# Stepwise Variants of a Minibinder Against an Anti-Sigma Factor Antagonist

The target is an anti-sigma factor antagonist from Pseudonocardiaceae, and the binder is a minibinder of 67 residues.

Target sequence: MTEHTTGRVTTTELDDGLLLVHVSGSLDAASHRPVAAELNALFERRPPSMVLDLREVDFMGSAGIALLINAKHRAGRLGTPFAVVADSRSVLRPLQISQVDGALPVHPTVDAAVAAVRLVST

Starting binder sequence: MTDEERRRIERQIIDKLEAIEEMTDPDAIAEAFAAALDLRELLAGYPGSVRRADRHLRRVVRRYLIR

In silico complex, binder last:
């Protein structure tokens, strides 16, 4: 086993049906597909809103960046309010380098992201 | 790396990004974008090449990944 292990997903559903999706571990070419599959399945449930919490992601490769873009695109096509939580260099720097940081609704805290998606859904 | 190798990598980045214009499958688009980013990393140390690659990346993000 290497230090870049499979990314992990856990989900918390809030009172209003908002899905708070916690991702941990690495998001790279080897580990991103199971995370992408779980996200797609969650979007297919048509939640009223979704927040993707990346605070525990410790490595973000190009496949992880592409996963986030796909998630934003899918959320837009489904009409699902969507936000991302990130506060670490492991996530923020790759987003800046890849030119996508302005295209993703990134918030520094879960509370801020949840407030943002709830405002859109009211 | 040689100038020939560097220019070949730049062309590959452009090819990957241009292919996105003909795609409708979001998973294929994401894979092509990731491949272009991997190729971009090979250009570390060549700021002119990085600037040219980044121009194409910004174009794809603006036109195809936000809508």
């Amino acid at each position: 086993m290497t230090e870049h292990t499979t990314g992990r997903v856990t989900t918390t559903e809030l009172d209003d049906g908002l899905l708070l999706v916690h991702v941990s571990g690495s998001l790279d070419a080897a580990s991103h597909r199971p995370v992408a599959a779980e996200l797609n399945a969650l979007f297919e449930r048509r939640p009223p809103s979704m927040v993707l919490d990346l605070r525990e992601v410790d490595f973000m490769g190009s496949a992880g960046i592409a996963l986030l873009i796909n998630a934003k695109h899918r959320a837009g096509r489904l009409g699902t309010p969507f936000a991302v939580v990130a506060d670490s260099r492991s996530v923020l720097r790759p987003l800046q380098i890849s030119q996508v940081d302005g295209a993703l609704p990134v918030h520094p805290t879960v509370d801020a992201a949840v407030a943002a998606v709830r405002l859109v859904s009211t | 790396m040689t100038d020939e190798e560097r220019r070949r990598i730049e062309r590959q980045i452009i090819d990957k990004l241009e292919a996105i214009e003909e795609m409708t499958d979001p998973d294929a688009i994401a894979e092509a974008f990731a491949a272009a980013l991997d190729l971009r990393e090979l250009l570390a140390g060549y700021p002119g090449s990085v600037r040219r690659a980044d121009r194409h990346l910004r174009r794809v993000v603006r036109r195809y990944l936000i809508r």

Everything reported here, structures and outcomes alike, is an in silico prediction drawn from a model's view of the interface, and none of it has been measured.

## 1. F33K

The first variant replaces F33, in the binder's second helix, with lysine. It ranks worse than the starting design, which therefore remains the incumbent. In the incumbent, the F33 ring lies against the target's I69 and V100, two greasy side chains. The model does not place K33 with confidence, so its new contacts are unknown. A likely reason for the loss is that lysine brings a positive charge to a nonpolar patch that offers it no evident partner.

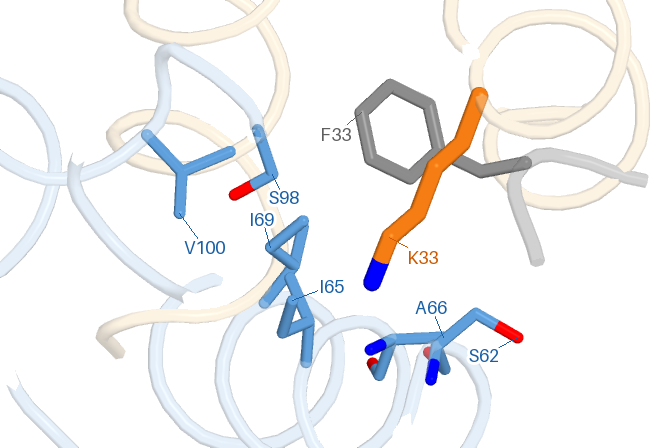
Close-up of F33K near the target's I69 and V100, with the old side chain in gray, the new one in orange and the target's residues in blue; the variant is laid onto the earlier design's pose. Each close-up shows one of several predicted models, with close polar atoms joined by dashes; the text follows the consensus of the predictions, so the two can differ.

## 2. A34N and Y64E

This variant carries two edits: A34N in the binder's helix 2 and Y64E in its helix 3. Predicted binding is reduced, and the incumbent stays as it was. A34 is a small residue resting against the target's S62, while Y64 makes only slight contact with the target's H73. Neither replacement has a reliable modelled position. Asparagine is bulkier and more polar than alanine, which may suit the close approach to S62 poorly, but the two edits were made together and their shares cannot be separated.

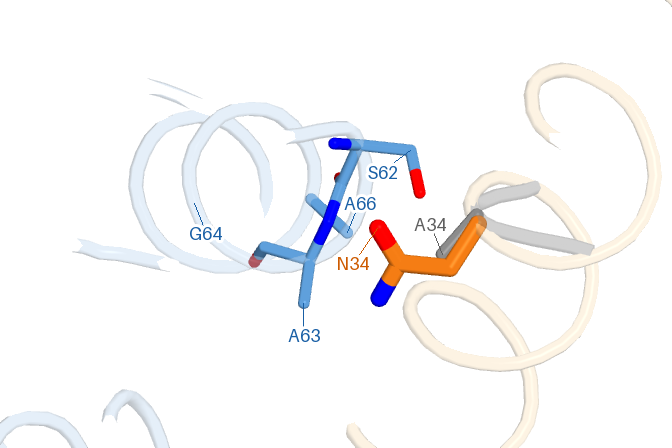
Close-up of A34N near the target's S62 and A66, with the variant laid onto the earlier design's pose.

## 3. R40V

Here R40, in the binder's helix 2, becomes valine. The edit is predicted to be deleterious, and the incumbent is retained. R40 has only a light touch on the target's I97, and the model gives no dependable position for V40. Swapping a charged side chain for a nonpolar one beside an isoleucine might have been expected to help, yet it does not. The contacts do not explain why.

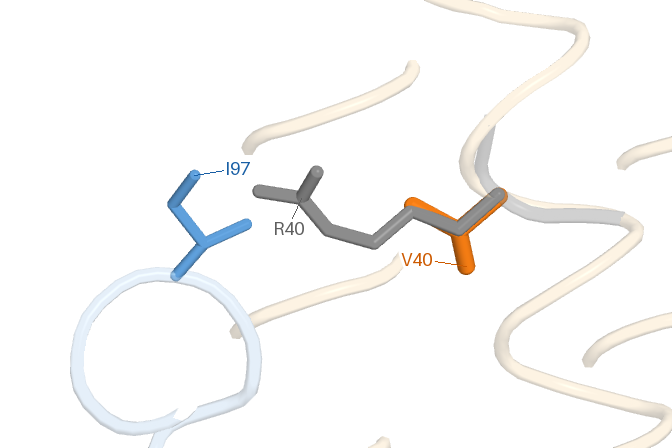
Close-up of R40V near the target's I97, with the variant laid onto the earlier design's pose.

## 4. V61E

The edit exchanges V61, in the binder's helix 3, for glutamate. By the model, this variant is less likely to bind, and V61 is kept. The valine grazes the target's Q99, V100 and A103; the glutamate's own contacts are not resolved with confidence. The probable difficulty is charge, since glutamate places a negative group beside the nonpolar V100 and A103.

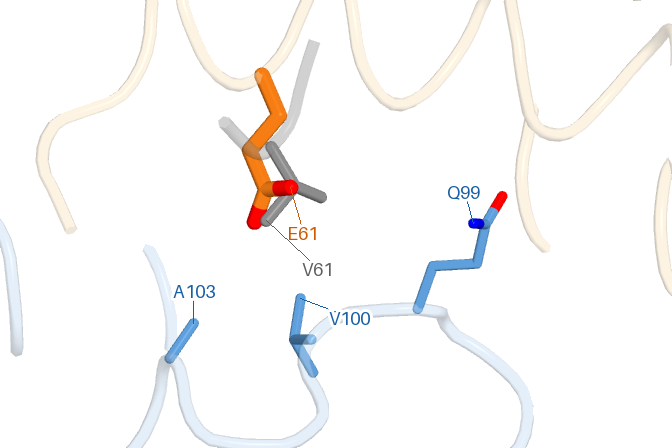
Close-up of V61E near the target's Q99, V100 and A103.

## 5. D27E and L57I

Two edits are combined, D27E in the binder's helix 2 and L57I in its helix 3. The variant ranks better and becomes the new incumbent, so both edits are carried forward. D27 hydrogen-bonds to the target's N70; E27 gives up that bond for light contact with N70 and R74. I57 still sits against the target's Q99, as L57 did. Nearby, the unedited D54 exchanges its packing on Q99 for a hydrogen bond from its backbone to the same residue. Glutamate keeps the negative charge on a longer side chain, which may favor the positively charged R74, though the gain belongs to the pair and cannot be assigned to either edit.

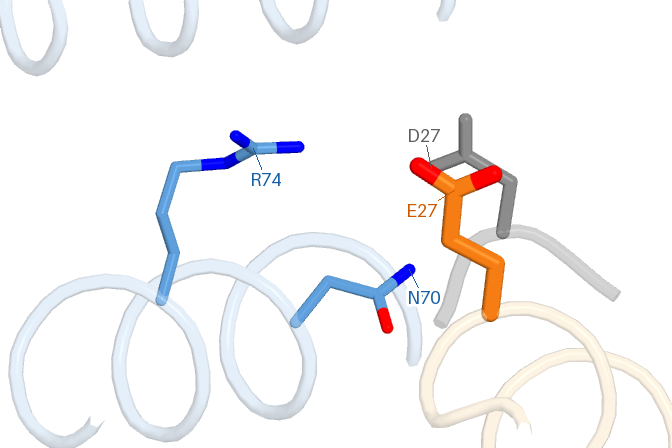
Close-up of D27E near the target's N70 and R74.

## 6. D54P and L65A

Both edits fall in the binder's helix 3: D54P and L65A. The predicted effect is strongly negative, and the incumbent is unchanged. D54 contributes its backbone hydrogen bond to the target's Q99, and L65 lies against the target's I69. Neither P54 nor A65 is positioned with confidence. Proline is generally a poor fit within a helix and alanine offers I69 much less surface, so either edit could plausibly do harm; the variant does not show which one dominates.

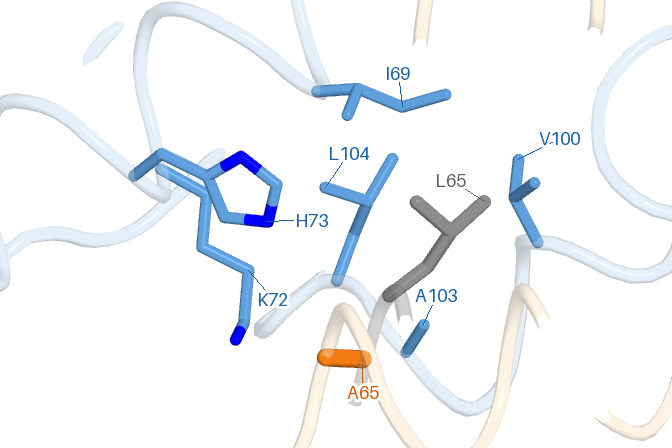
Close-up of L65A near the target's I69, V100 and A103, with the variant laid onto the earlier design's pose.

## 7. A34S and D38S

Serine is introduced at two positions of the binder's helix 2, A34 and D38. The combination is predicted to be highly deleterious, and neither edit is kept. Both original residues meet the target's S62: A34 rests against it, and D38 hydrogen-bonds to it. The model is unsure where either serine goes. Serine is shorter than aspartate and carries no charge, so a weakened link to S62 is a reasonable inference, but A34S may contribute as well.

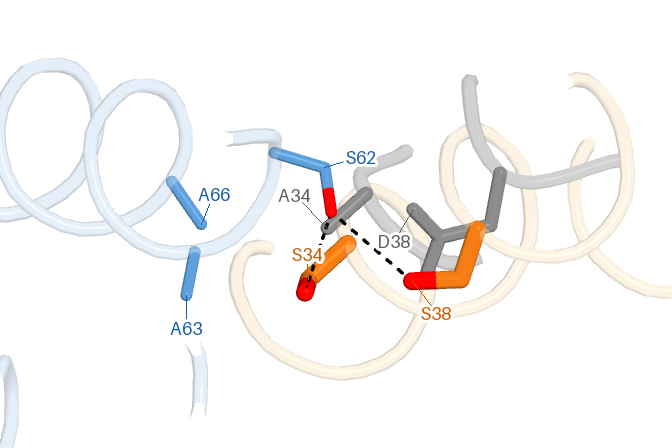
Close-up of A34S and D38S near the target's S62 and A66.

## 8. L65F

A single edit turns L65, in the binder's helix 3, into phenylalanine. Predicted binding is greatly improved, and the variant becomes the incumbent with F65 in place. L65 sits against the target's I69. F65 keeps that contact, and the backbone at position 65 now also hydrogen-bonds to the target's K72. The larger aromatic side chain probably covers more of the nonpolar surface around I69. Because nothing else was edited, the gain can be credited to this substitution.

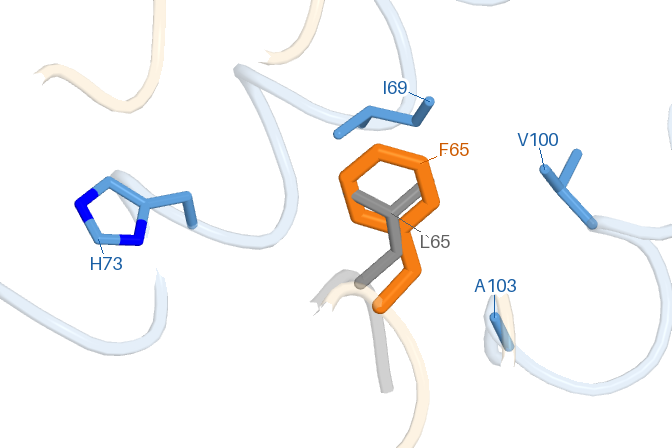
Close-up of L65F near the target's I69, V100 and A103.

## 9. A30L

A30, in the binder's helix 2, is enlarged to leucine. The variant ranks far worse, and the incumbent holds. A30 nestles against the target's A66 and I69, and L30 has no trustworthy modelled contacts. Leucine is just as nonpolar as alanine, so polarity cannot be the objection. Size is the likelier one: there may be too little room for a larger side chain between the binder's helix and these residues.

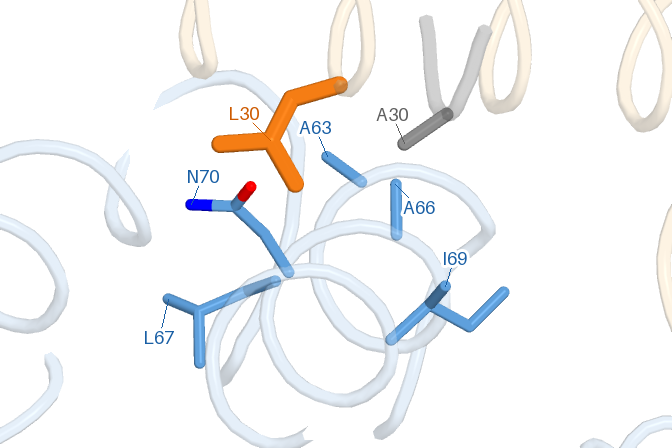
Close-up of A30L near the target's A66 and I69.

## 10. A30Y and D38Y

Tyrosine replaces two residues of the binder's helix 2, A30 and D38. By the model, the variant is much less likely to bind, and both original residues are retained. A30 again lies against the target's A66 and I69, and D38 hydrogen-bonds to the target's S62. Neither tyrosine receives a confident placement. Both are far bulkier than the residues they replace, so crowding is a plausible cause, with the burden shared between the two edits in unknown proportion.

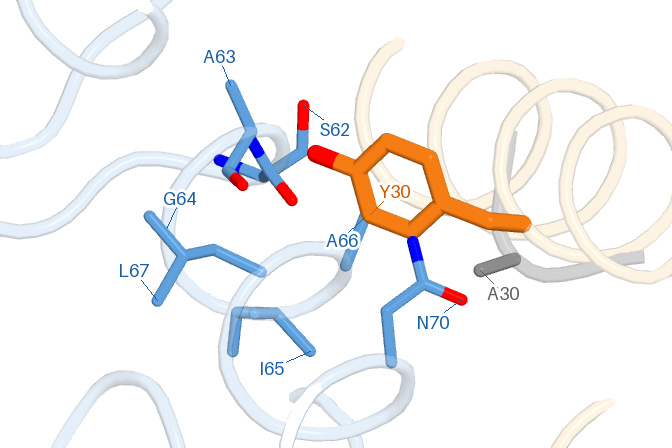
Close-up of A30Y near the target's A66 and N70, with the variant laid onto the earlier design's pose.

## 11. E27L and A34D

The edits are E27L and A34D, both in the binder's helix 2. Together they are predicted to be severely deleterious, and the incumbent is not replaced. E27 lightly contacts the target's N70 and R74. A34 rests against the target's S62 and also reaches it with a backbone hydrogen bond. The new side chains cannot be located reliably. Charge changes at both sites, with a negative group removed near R74 and another added beside S62, and either change could matter.

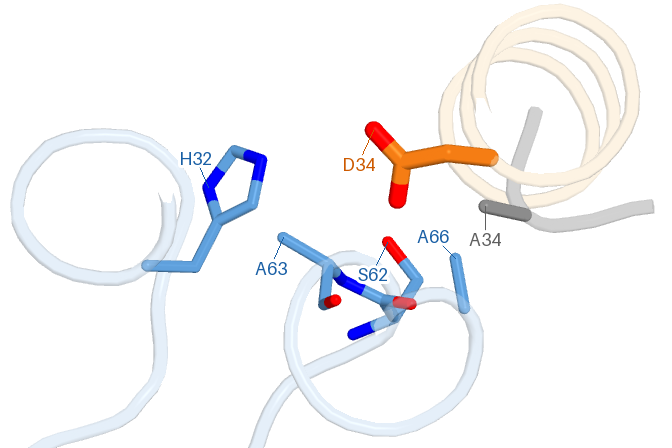
Close-up of A34D near the target's S62 and A66.

## 12. D38R and F65L

This variant joins D38R, in the binder's helix 2, to F65L, in its helix 3. It ranks far worse, and D38 and F65 both stay. R38 has only slight contact with the target's S62, where D38 forms a hydrogen bond. L65 still touches the target's I69 but lacks the backbone hydrogen bond to the target's K72. F65L simply undoes the earlier L65F edit, so on its own it would surrender that large predicted gain. Whether D38R adds further harm cannot be read from the pair.

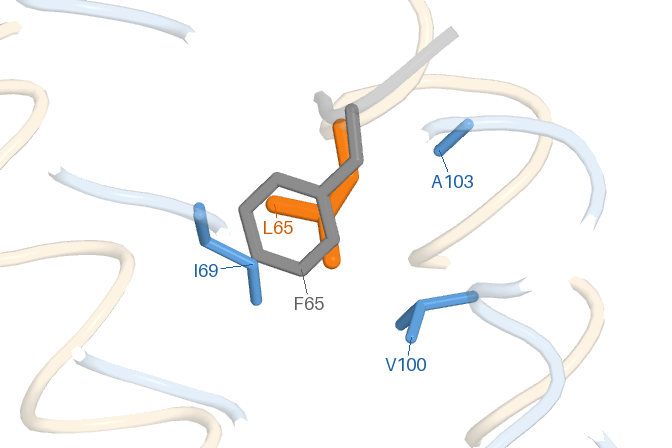
Close-up of F65L near the target's I69, V100 and A103.

## 13. P26Y and V61L

Larger side chains enter at two places: P26Y in the binder's helix 2 and V61L in its helix 3. The predicted effect is strongly negative, and the incumbent remains. The edited positions themselves lose nothing. Y26 keeps P26's contact with the target's H73 and adds one with I69, while L61 still meets the target's Q99 and V100. The losses are elsewhere, as A30 leaves I69 and I57 leaves Q99. The added bulk may have disturbed these neighbors, though the responsible edit is not identified.

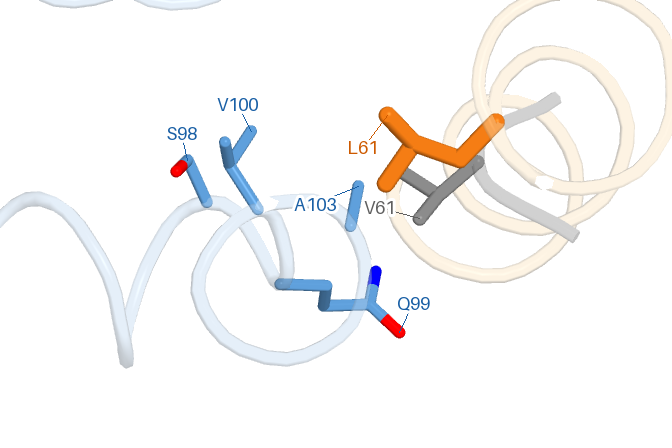
Close-up of V61L near the target's Q99 and V100.

## 14. E27K and F33Y

Both edits lie in the binder's helix 2: E27K and F33Y. Predicted binding is sharply reduced, and neither is carried forward. E27 makes light contact with the target's N70 and R74, and F33 covers the target's I69 and V100. Both replacements lack a confident pose in the model. Lysine would set a positive charge near the positive R74, while tyrosine would add a polar hydroxyl at a nonpolar patch. Either is a possible cause, and the pair does not distinguish them.

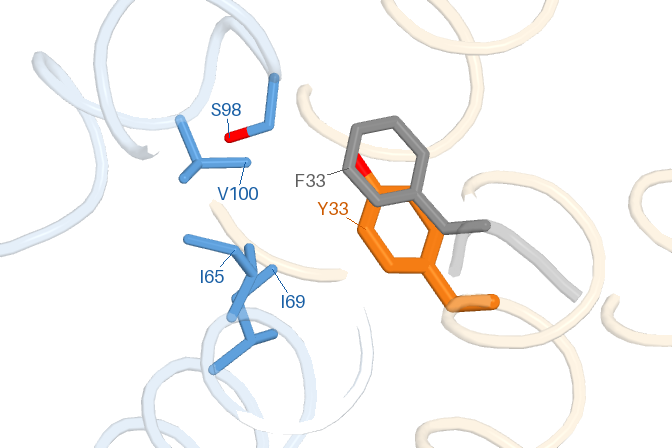
Close-up of F33Y near the target's I69 and V100.

## 15. R40Q and R67W

The edits are R40Q, in the binder's helix 2, and R67W, at its C-terminal end. The variant is predicted to be markedly deleterious, and both arginines are kept. Their contacts are slight, R40 with the target's I97 and R67 with the target's K72, and neither new side chain is placed dependably. Such modest contacts do not account for so large a drop.

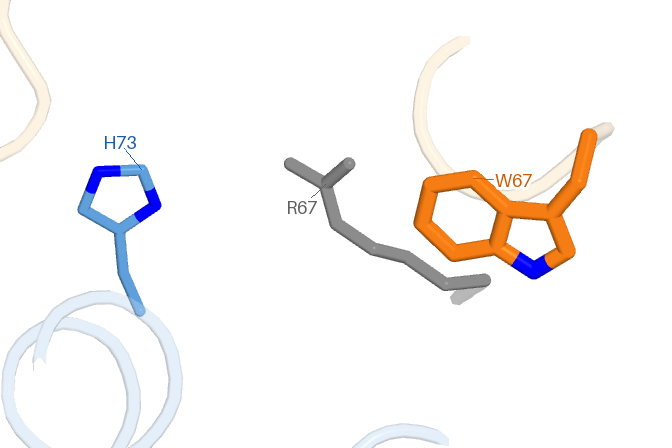
Close-up of R67W near the target's H73, with the variant laid onto the earlier design's pose.

## 16. L42R and I66A

L42R, in the binder's helix 2, is paired with I66A, near its C-terminal end. The pair is predicted to be beneficial, and both edits enter the incumbent. Position 42 has no steady contact with the target before or after. I66 lies against the target's A103, whereas A66 only brushes A103 and K72. The contacts therefore do not explain the improvement, and the credit stays with the pair.

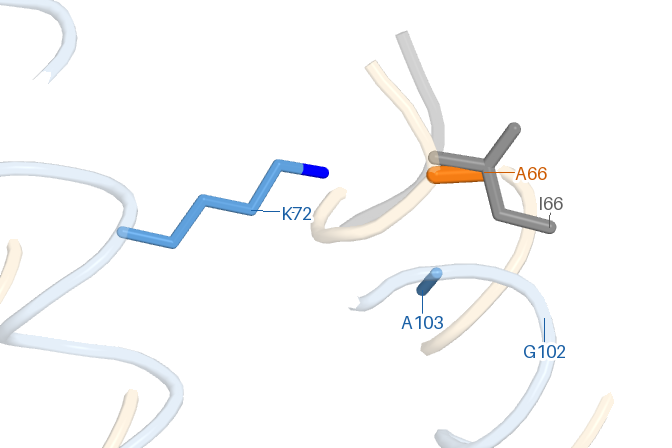
Close-up of I66A near the target's K72 and A103.

## The final design

The last incumbent is the overall best. It carries D27E, L42R, L57I, L65F and I66A, and it ranks far better than the starting design, by the model.

Final binder sequence: MTDEERRRIERQIIDKLEAIEEMTDPEAIAEAFAAALDLRERLAGYPGSVRRADRHIRRVVRRYFAR

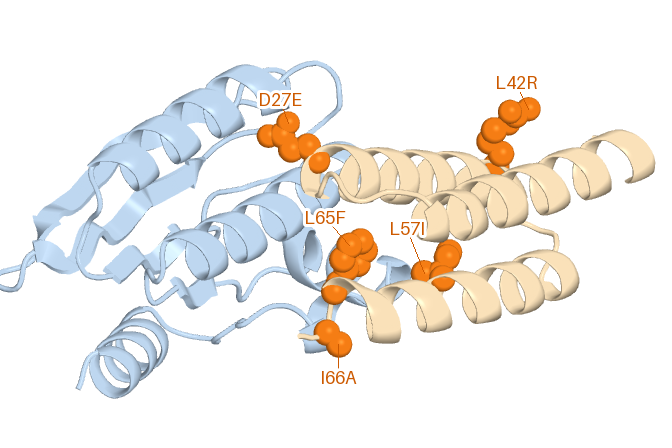
The whole final complex, with the target in pale blue, the binder in pale orange and the side chains that differ from the start as orange spheres.

## What this target wants from a binder

The predictions favor a binder whose second and third helices set nonpolar side chains against the target's I69 and V100, with a few polar contacts around them. Position 65 gives the clearest lesson. Phenylalanine there is strongly preferred to leucine, and alanine appears in a variant that ranks far worse, though alongside D54P. Position 33 also favors a plain aromatic: lysine alone is worse, and tyrosine fails in company with E27K.

Small size appears to matter at position 30, facing the target's A66 and I69. Leucine alone is strongly disfavored, and tyrosine does no better in a pair. Alanine is likewise favored at position 34, beside the target's S62, since asparagine, serine and aspartate all occur in losing variants, though never alone. Aspartate is favored at position 38, where it hydrogen-bonds to S62; serine, tyrosine and arginine all fail there, again only in pairs.

Near the target's R74, the predictions favor an acid. In the final model E27 forms a salt bridge with R74, and leucine and lysine at this position both belong to losing pairs. At position 61, valine is favored over glutamate, which fails alone, while leucine is tested only beside P26Y. Next to the target's Q99, the final model keeps I57 and the backbone hydrogen bond of D54.

What the predictions advise against is charge on the nonpolar patch, bulk where the helix runs close to the target, and loss of the acids at positions 27 and 38. Position 40 is a caution: arginine is preferred there for reasons its contacts do not reveal. The gain from L42R with I66A is equally unexplained, a reminder that visible contacts account for only part of a predicted outcome.